Minibinder variants against a nuclear transport factor 2 family protein

The starting design was a 64-residue helical minibinder that lay with its second and third helices against the target, a nuclear transport factor 2 family protein from Burkholderiales. All structures here were computed, and every verdict on binding came from a prediction of the interface, with nothing measured.

Target sequence: MTDLLATLQSLEVELHHPGVRCDAQRLEQLLHIDFHEVGRSGRKYDRATVMRFLAEQKTSPPVTSDHFAVQQLAPGVALLTYRSAHRRPDATLENHTLRSSVWVQVDAHWQLLYHQGTPAAQPW

Starting binder sequence: GFDDAAMSALPESEKYRLIDLFLAFLEFEDARGIDVSESMNPETREDFLKLREFLFNLVLADRQ

Modelled complex:
């Protein structure tokens, strides 16, 4: 695993566990001022909406993710791709999703500029 | 009372419509600085808070 891949994967996974591993102050550091994302439904969520939901999040089914890959598109600009699913209490998976994130480096710190999830054509 | 199993069984398109309504509801509360549940009787408030948690989790599943 490259240093860049390990770094961005760790930051991405941190965002999966808000309130426990990533509080509101940390979210402000990780989310670019122009951040937005598109959900599995095609709905756009702006930075303020995402921060509100992550600040209120207490518990949720754990997100499991793997198959991370990174492509540096330009100095300080990286595309991170991976797949994810939610683990039900009975250990089965749901919400199988292919994901992409664009991370940008601002003043030596990586910030998430864009995230998109697309329902996977096939579960795993 | 609140029936989580019935809500979870809704078609995906209906769940996405509930997300729209929920986000609009949250925007309504934010614009006025209120928590509508505080004016509810205890039984209604309990059911409402369960529904709110269900809708909150729908949004999380959609974006995450």
């Amino acid at each position: 695993m490259t240093d860049l891949l390990a770094t961005l994967q760790s930051l991405e996974v941190e965002l999966h566990h808000p309130g426990v591993r990533c509080d509101a102050q940390r979210l402000e550091q990780l989310l670019h001022i122009d951040f937005h994302e598109v959900g599995r439904s095609g709905r756009k969520y702006d930075r303020a909406t995402v921060m509100r939901f992550l600040a209120e999040q207490k518990t949720s089914p754990p997100v499991t993710s793997d198959h991370f890959a990174v492509q540096q598109l330009a100095p300080g600009v990286a595309l991170l791709t991976y797949r994810s699913a939610h683990r039900r209490p009975d250990a089965t998976l749901e919400n199988h999703t292919l994901r992409s994130s664009v991370w940008v480096q601002v003043d030596a710190h990586w910030q998430l500029l864009y995230h998109q999830g697309t329902p996977a054509a096939q579960p795993w | 009372g609140f029936d989580d199993a019935a809500m979870s069984a809704l078609p995906e398109s209906e769940k996405y419509r509930l997300i729209d309504l929920f986000l609009a509801f949250l925007e309504f509360e934010d614009a006025r600085g209120i928590d509508v549940s505080e004016s509810m009787n205890p039984e209604t408030r309990e059911d409402f808070l369960k529904l709110r948690e269900f809708l909150f989790n729908l949004v999380l599943a959609d974006r995450q």

On binder helix 2, Y16 rested against target S41, while D20 and D30 formed salt bridges with target R43 and R52, respectively. Binder F22, L23 and L26 gathered around target F53, joined by F56 and V59 from helix 3. Near the end of that helix, binder D62 hydrogen-bonded to target R40, S41 and Y45, and binder R63 paired with target E37. The binder's terminal Q64 lay beside target V63, H86 and R99.

Each round made one or more replacements in the binder and compared the result with the reference, meaning the best design up to that point.

Round 1. Q64S, at the binder's C-terminus, was predicted to be neutral. Glutamine had leaned on target V63 and made backbone hydrogen bonds to target H86 and R99. The shorter serine kept only the bond to R99, which suggested that the glutamine side chain had been adding little. The starting design remained the reference.

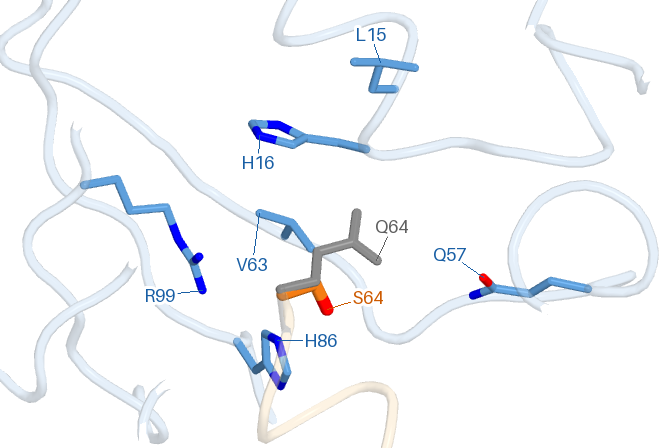
Q64S near target V63, H86 and R99, with the old side chain in gray, the new one in orange and target residues in blue. Throughout, dashed lines are the polar contacts of just the one model drawn; the text counts only contacts that most of the models share.

Round 2. With V59A in helix 3, the design ranked about the same. Alanine still touched target F53 but no longer reached target Y45, while binder Y16 and D20 made new contacts with target R43. Those gains may have offset the smaller nonpolar surface. The replacement was not kept.

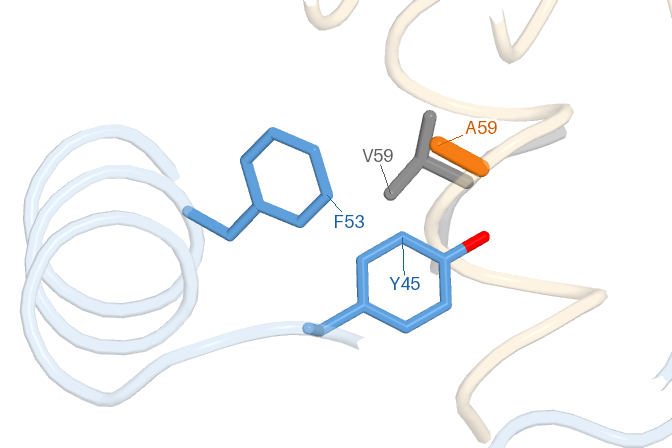
V59A beside target Y45 and F53.

Round 3. Y16W and L26S, both in helix 2, left the modelled interaction essentially unchanged. Tryptophan sat against target S41 as tyrosine had. Serine gave up leucine's contact with target F53 and only grazed target R52, and the salt bridge from binder D30 to that arginine disappeared. Either these losses were cheap or the two replacements offset each other. Neither was carried forward.

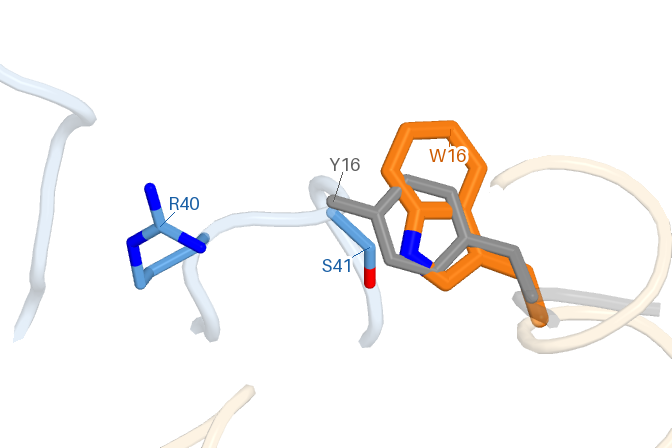
Y16W with target R40 and S41.

Round 4. V59L was predicted to boost binding. Valine had lain against target Y45 and F53, whereas the longer leucine kept Y45 and reached target L54. Binder D30 also settled against target R52, although binder F22 left target F53 and binder F56 left target E56. Leucine may have filled this nonpolar patch better in this particular design, but the mixed contact changes gave no clear explanation. This variant became the reference.

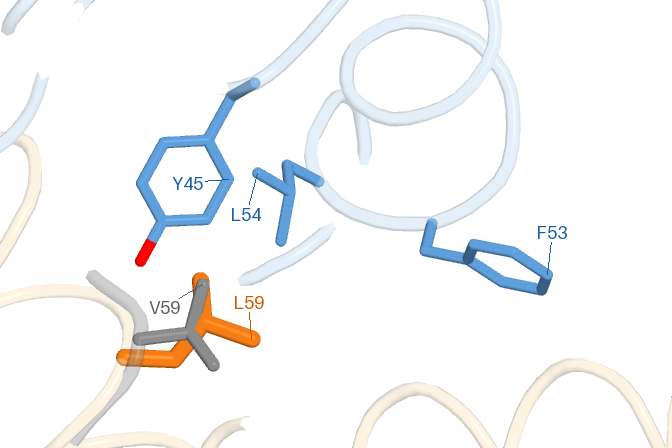
V59L among target Y45, F53 and L54.

Round 5. R63M, at the end of helix 3, made no real difference to the ranking. Methionine preserved arginine's packing against target E37, Y45 and V50 and traded target L54 for F53, but the salt bridge to E37 and the backbone hydrogen bond to target R99 were gone. A positive charge therefore seemed dispensable here, perhaps because nonpolar contact could stand in for it. The reference kept R63.

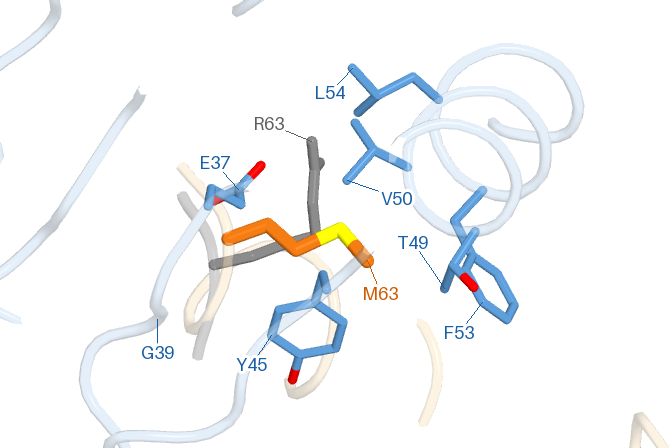
R63M with target E37, Y45, V50, F53 and L54.

Round 6. The modelled interaction got weaker with D30K in helix 2. Aspartate had touched target R52 and F53 and formed a salt bridge with the arginine. Lysine still lay against R52, now putting two positive charges close together. Since the bridge had vanished without a net penalty in round 3, repulsion was a likelier cause than the missing bridge alone. D30 stayed.

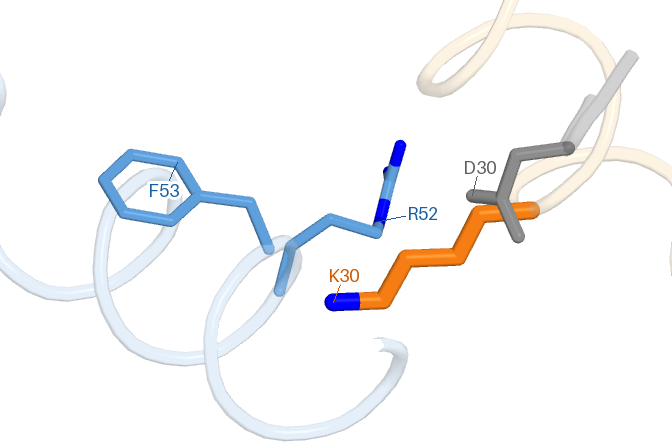
D30K next to target R52 and F53.

Round 7. The pair L26F and L60N ranked worse. In helix 2, phenylalanine kept leucine's contact with target F53 and extended to target R52. In helix 3, binder L60 had only brushed target T59, S60 and H86, and asparagine was similarly peripheral near target Q57 and H86. This round alone could not separate the added bulk at one site from the added polarity at the other, and both were dropped.

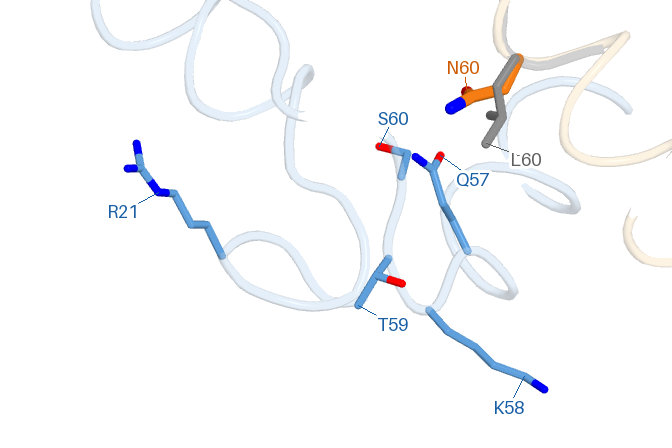
L60N near target Q57, T59 and S60.

Round 8. L26F by itself was predicted to be deleterious. The ring touched target R52, F53 and E56, where leucine had touched only F53, and binder D30 lost its packing against R52. The larger side chain may have crowded the meeting of D30 with that arginine. Whatever the cause, extra contacts did not mean a better fit, and L26F could lower the ranking without L60N. Leucine was retained.

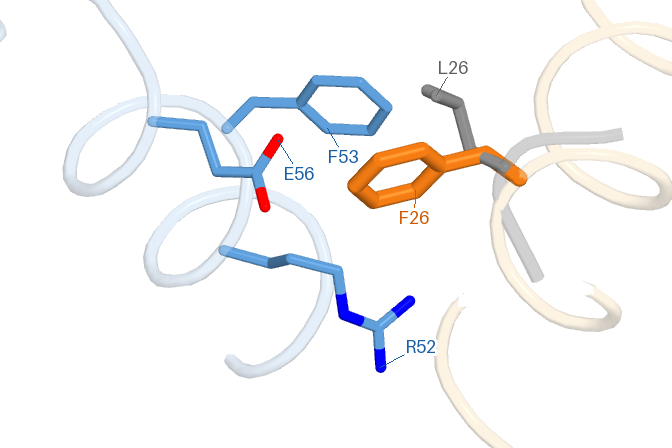
L26F against target R52, F53 and E56.

Round 9. I19W, in helix 2, was predicted to diminish binding. Isoleucine had scarcely reached target R43 and Y45, while tryptophan pressed against both and against target F53. The contacts did not explain the decline, though so large a ring may have been awkward to accommodate. The reference was unchanged.

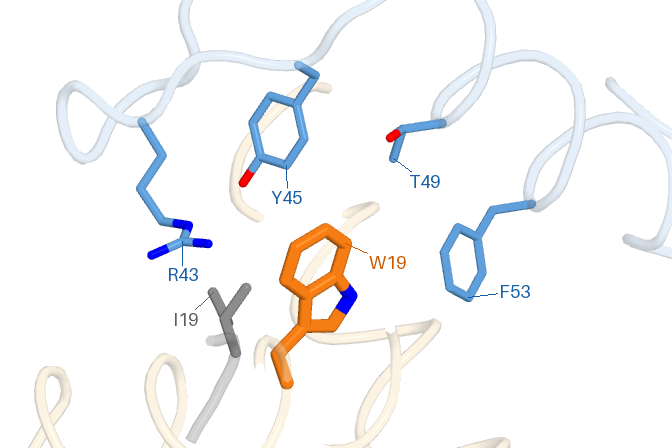
I19W with target R43, Y45, T49 and F53.

Round 10. D62Y, in helix 3, ranked far worse. Aspartate had nestled against the target loop from G39 to S41, hydrogen-bonding to the backbone of R40 and S41 and to the side chains of target S41 and Y45. A small carboxylate suits such a cluster of donors, and a bulky phenol probably could not fit it. The variant could not be placed reliably on the target, so its contacts were unknown, and it was discarded.

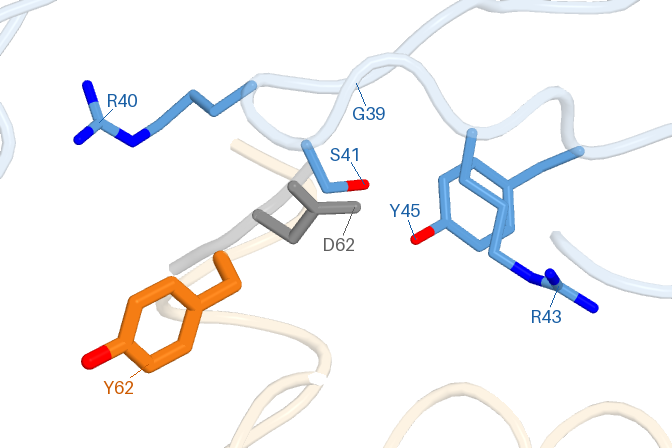
D62Y at target G39, R40, S41 and Y45.

Round 11. R63Q together with Q64W made the modelled interaction stronger. Binder Q63 lost the salt bridge to target E37 but still touched E37 and Y45 and kept the backbone bond to target R99. At position 64, where glutamine had offered only backbone hydrogen bonds, tryptophan lay against target L15, H16, L112 and H115. Leucines and histidine rings make good partners for a broad indole, a plausible source of the gain, although this round did not isolate it. Both replacements entered the reference.

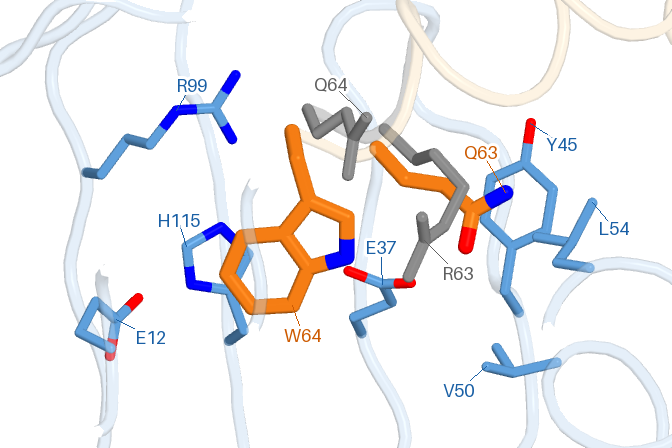
R63Q and Q64W with target E37, Y45, R99 and H115.

Round 12. Restoring the terminal glutamine with W64Q was predicted to be deleterious. Glutamine touched only target H16, giving up target L15, L112 and H115 and the backbone bond to target H86. Because binder Q63 was present in both designs, this comparison showed that tryptophan itself improved the prediction, probably by covering that patch. W64 stayed.

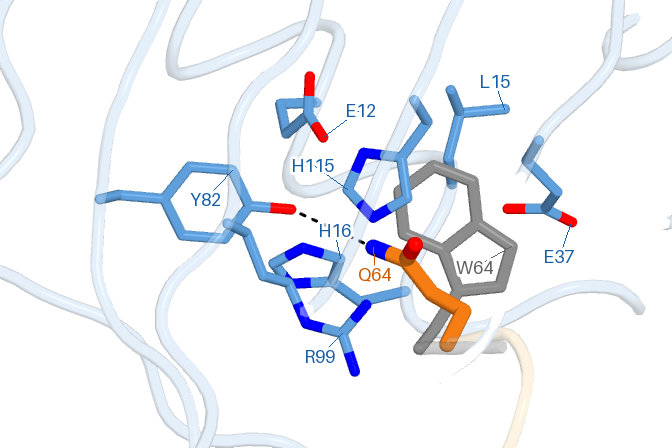
W64Q near target L15, H16 and H115.

Round 13. A variant carrying L26V and Q63F ranked about level with the reference. Valine maintained the contact with target F53. Phenylalanine kept the contacts of binder Q63 and added target V50, F53 and L54. Around target F53, binder F22, L23 and F56 gained contact while binder E27 and D30 lost it. The packing appeared to have been redistributed without net benefit, and the pair was not adopted.

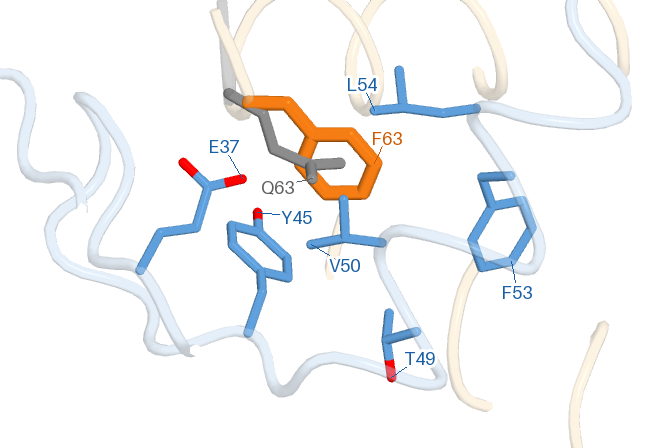
Q63F among target E37, Y45, V50, F53 and L54.

Round 14. Combining L26F with W64L made the modelled interaction much weaker. Binder F26 again met target R52 and F53. The terminal leucine retained target L15 and H115 but lost H16 and L112, and its backbone bonded to target E37 instead of H86. L26F had already been unfavorable alone, and leucine's smaller surface may have added to the cost, but their shares could not be separated. Neither was kept.

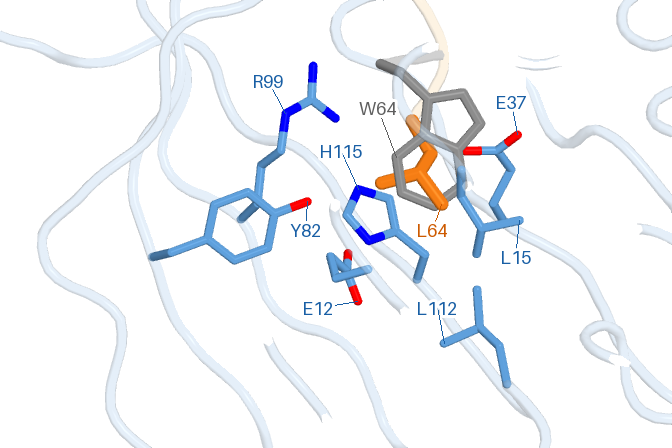
W64L with target L15, E37, L112 and H115.

Round 15. L59Y and Q63N, both in helix 3, were predicted to diminish binding. Tyrosine hydrogen-bonded to target E37 and spread across target Y45, V50, F53 and L54, while binder N63 added hydrogen bonds to target G39 and H115. In helix 2, however, binder E12 lost its salt bridge to target R40, and binder L23 and L26 left target R43 and F53, respectively. The local gains may have come at the price of shifting the neighboring helix. The reference stood.

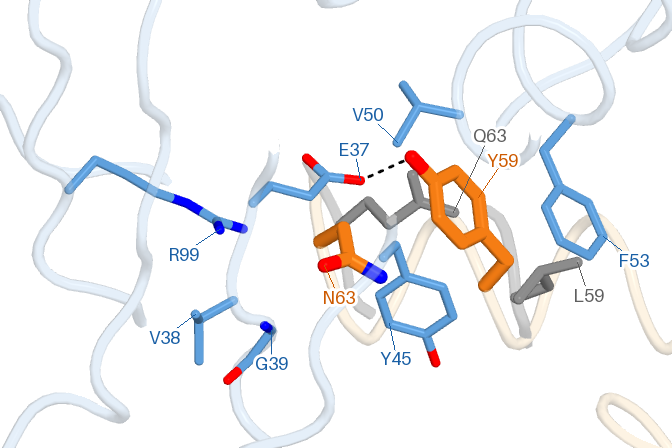
L59Y and Q63N beside target E37, G39, Y45, V50 and F53.

Round 16. D62N was predicted to be strongly deleterious. Asparagine is nearly the same size as aspartate, and it retained the hydrogen bonds to target R40, S41 and Y45, losing only the packing against S41. So small a change in contacts hardly accounted for the drop. The likelier cause was the missing negative charge, which would strengthen bonds from backbone NH and hydroxyl groups and complement the nearby target R40 and R43. D62 was retained.

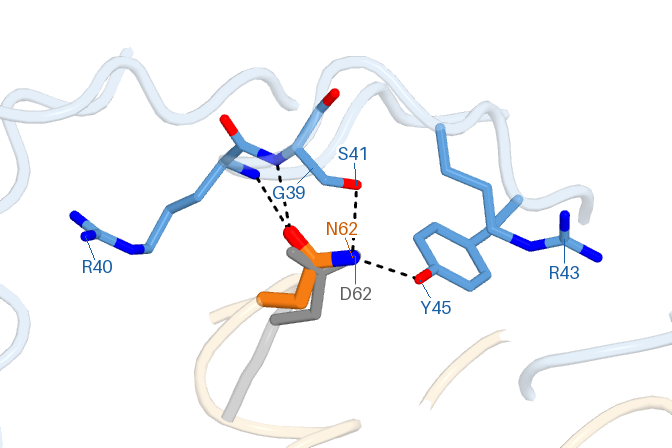
D62N with target G39, R40, S41, R43 and Y45.

Round 17. With D62L, the design ranked far worse. No dependable bound arrangement emerged, so there were no new contacts to compare. Leucine branches like aspartate, but its side chain has no charge and cannot accept hydrogen bonds, which presumably left the donors of target R40, S41 and Y45 without a partner. The reference again kept aspartate.

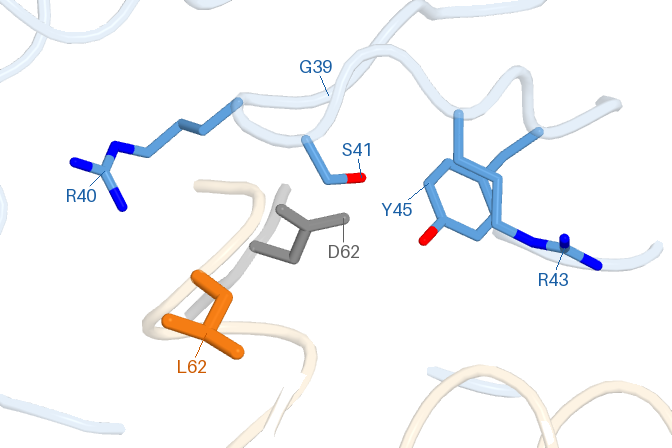
D62L beside target G39, R40, S41 and Y45.

Round 18. L23H, in helix 2, weakened the modelled interaction. Leucine had rested on target R43. Histidine instead lay against target T49 and F53 and hydrogen-bonded to T49, while binder L60 lost contact with target L54. The new bond may not have repaid the cost of placing a polar ring in largely nonpolar surroundings. L23 stayed.

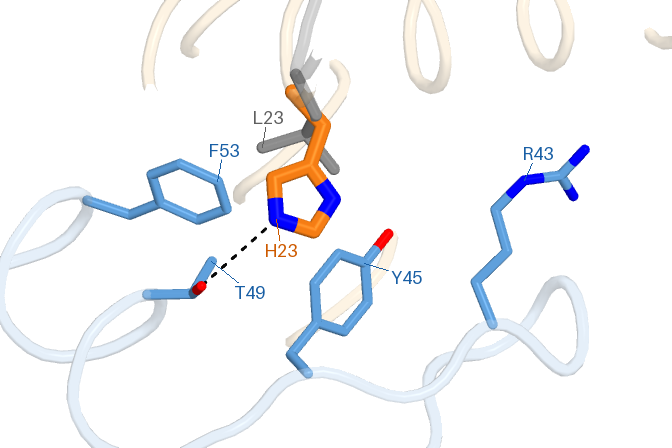
L23H near target R43, T49 and F53.

Round 19. L59V, a return to the starting residue, was predicted to be beneficial. Valine kept target Y45 and exchanged target L54 for F53. Binder F22 and L23 also regained F53, as the acidic binder residues E27 and D30 moved off it, plausibly giving the ring more suitable neighbors. The preference was the opposite of that in round 4, and only positions 63 and 64 had changed in between, so the favored residue at 59 appeared to depend on them. The replacement was kept.

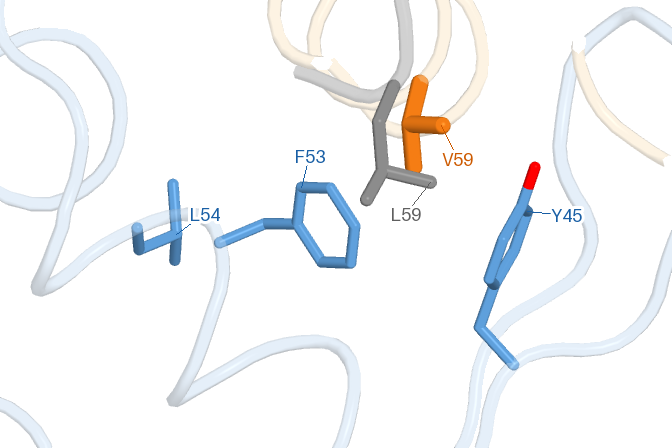
L59V with target Y45, F53 and L54.

The design from round 19 was the best overall. It differed from the starting design only by R63Q and Q64W and ranked far better than it.

Final binder sequence: GFDDAAMSALPESEKYRLIDLFLAFLEFEDARGIDVSESMNPETREDFLKLREFLFNLVLADQW

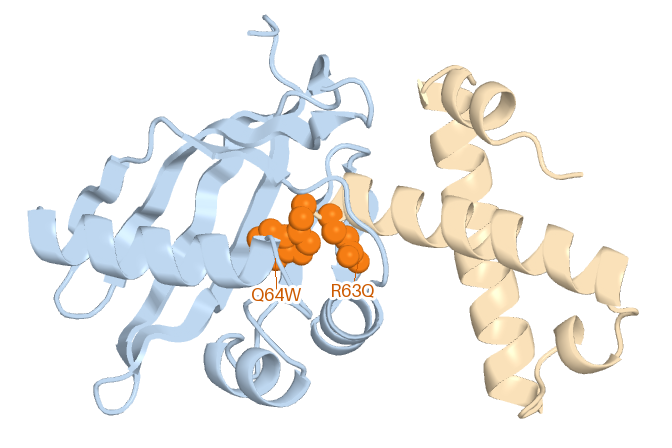
The whole final complex, with the target in pale blue, the binder in pale orange and the side chains that differ from the start, Q63 and W64, as orange spheres.

The predictions favored a binder with two anchors near its C-terminus. One was aspartate at position 62, set against target G39, R40, S41 and Y45, where aromatic, aliphatic and even closely matched uncharged replacements all ranked far worse. The other was tryptophan at position 64, which in the final model lay against target L15, V50, L54, L112 and H115 while its backbone bonded to target H86 and R99. Binder position 63 was more permissive and did not appear to need a salt bridge to target E37.

Around target F53, the predictions favored a nonpolar cluster of binder F22, L23, L26, F56, V59 and L60, with modest aliphatic side chains at 23, 26 and 59. The choice between valine and leucine at 59 depended on the residues nearby. Acidic binder residues E12, D20 and D30 faced target R40, R43 and R52, respectively, although only D30 was tested by replacement. The predictions argued against a positive charge at binder position 30, histidine at 23, large aromatic rings at 19 or 26 even when they added contacts, and above all the loss of the carboxylate at 62.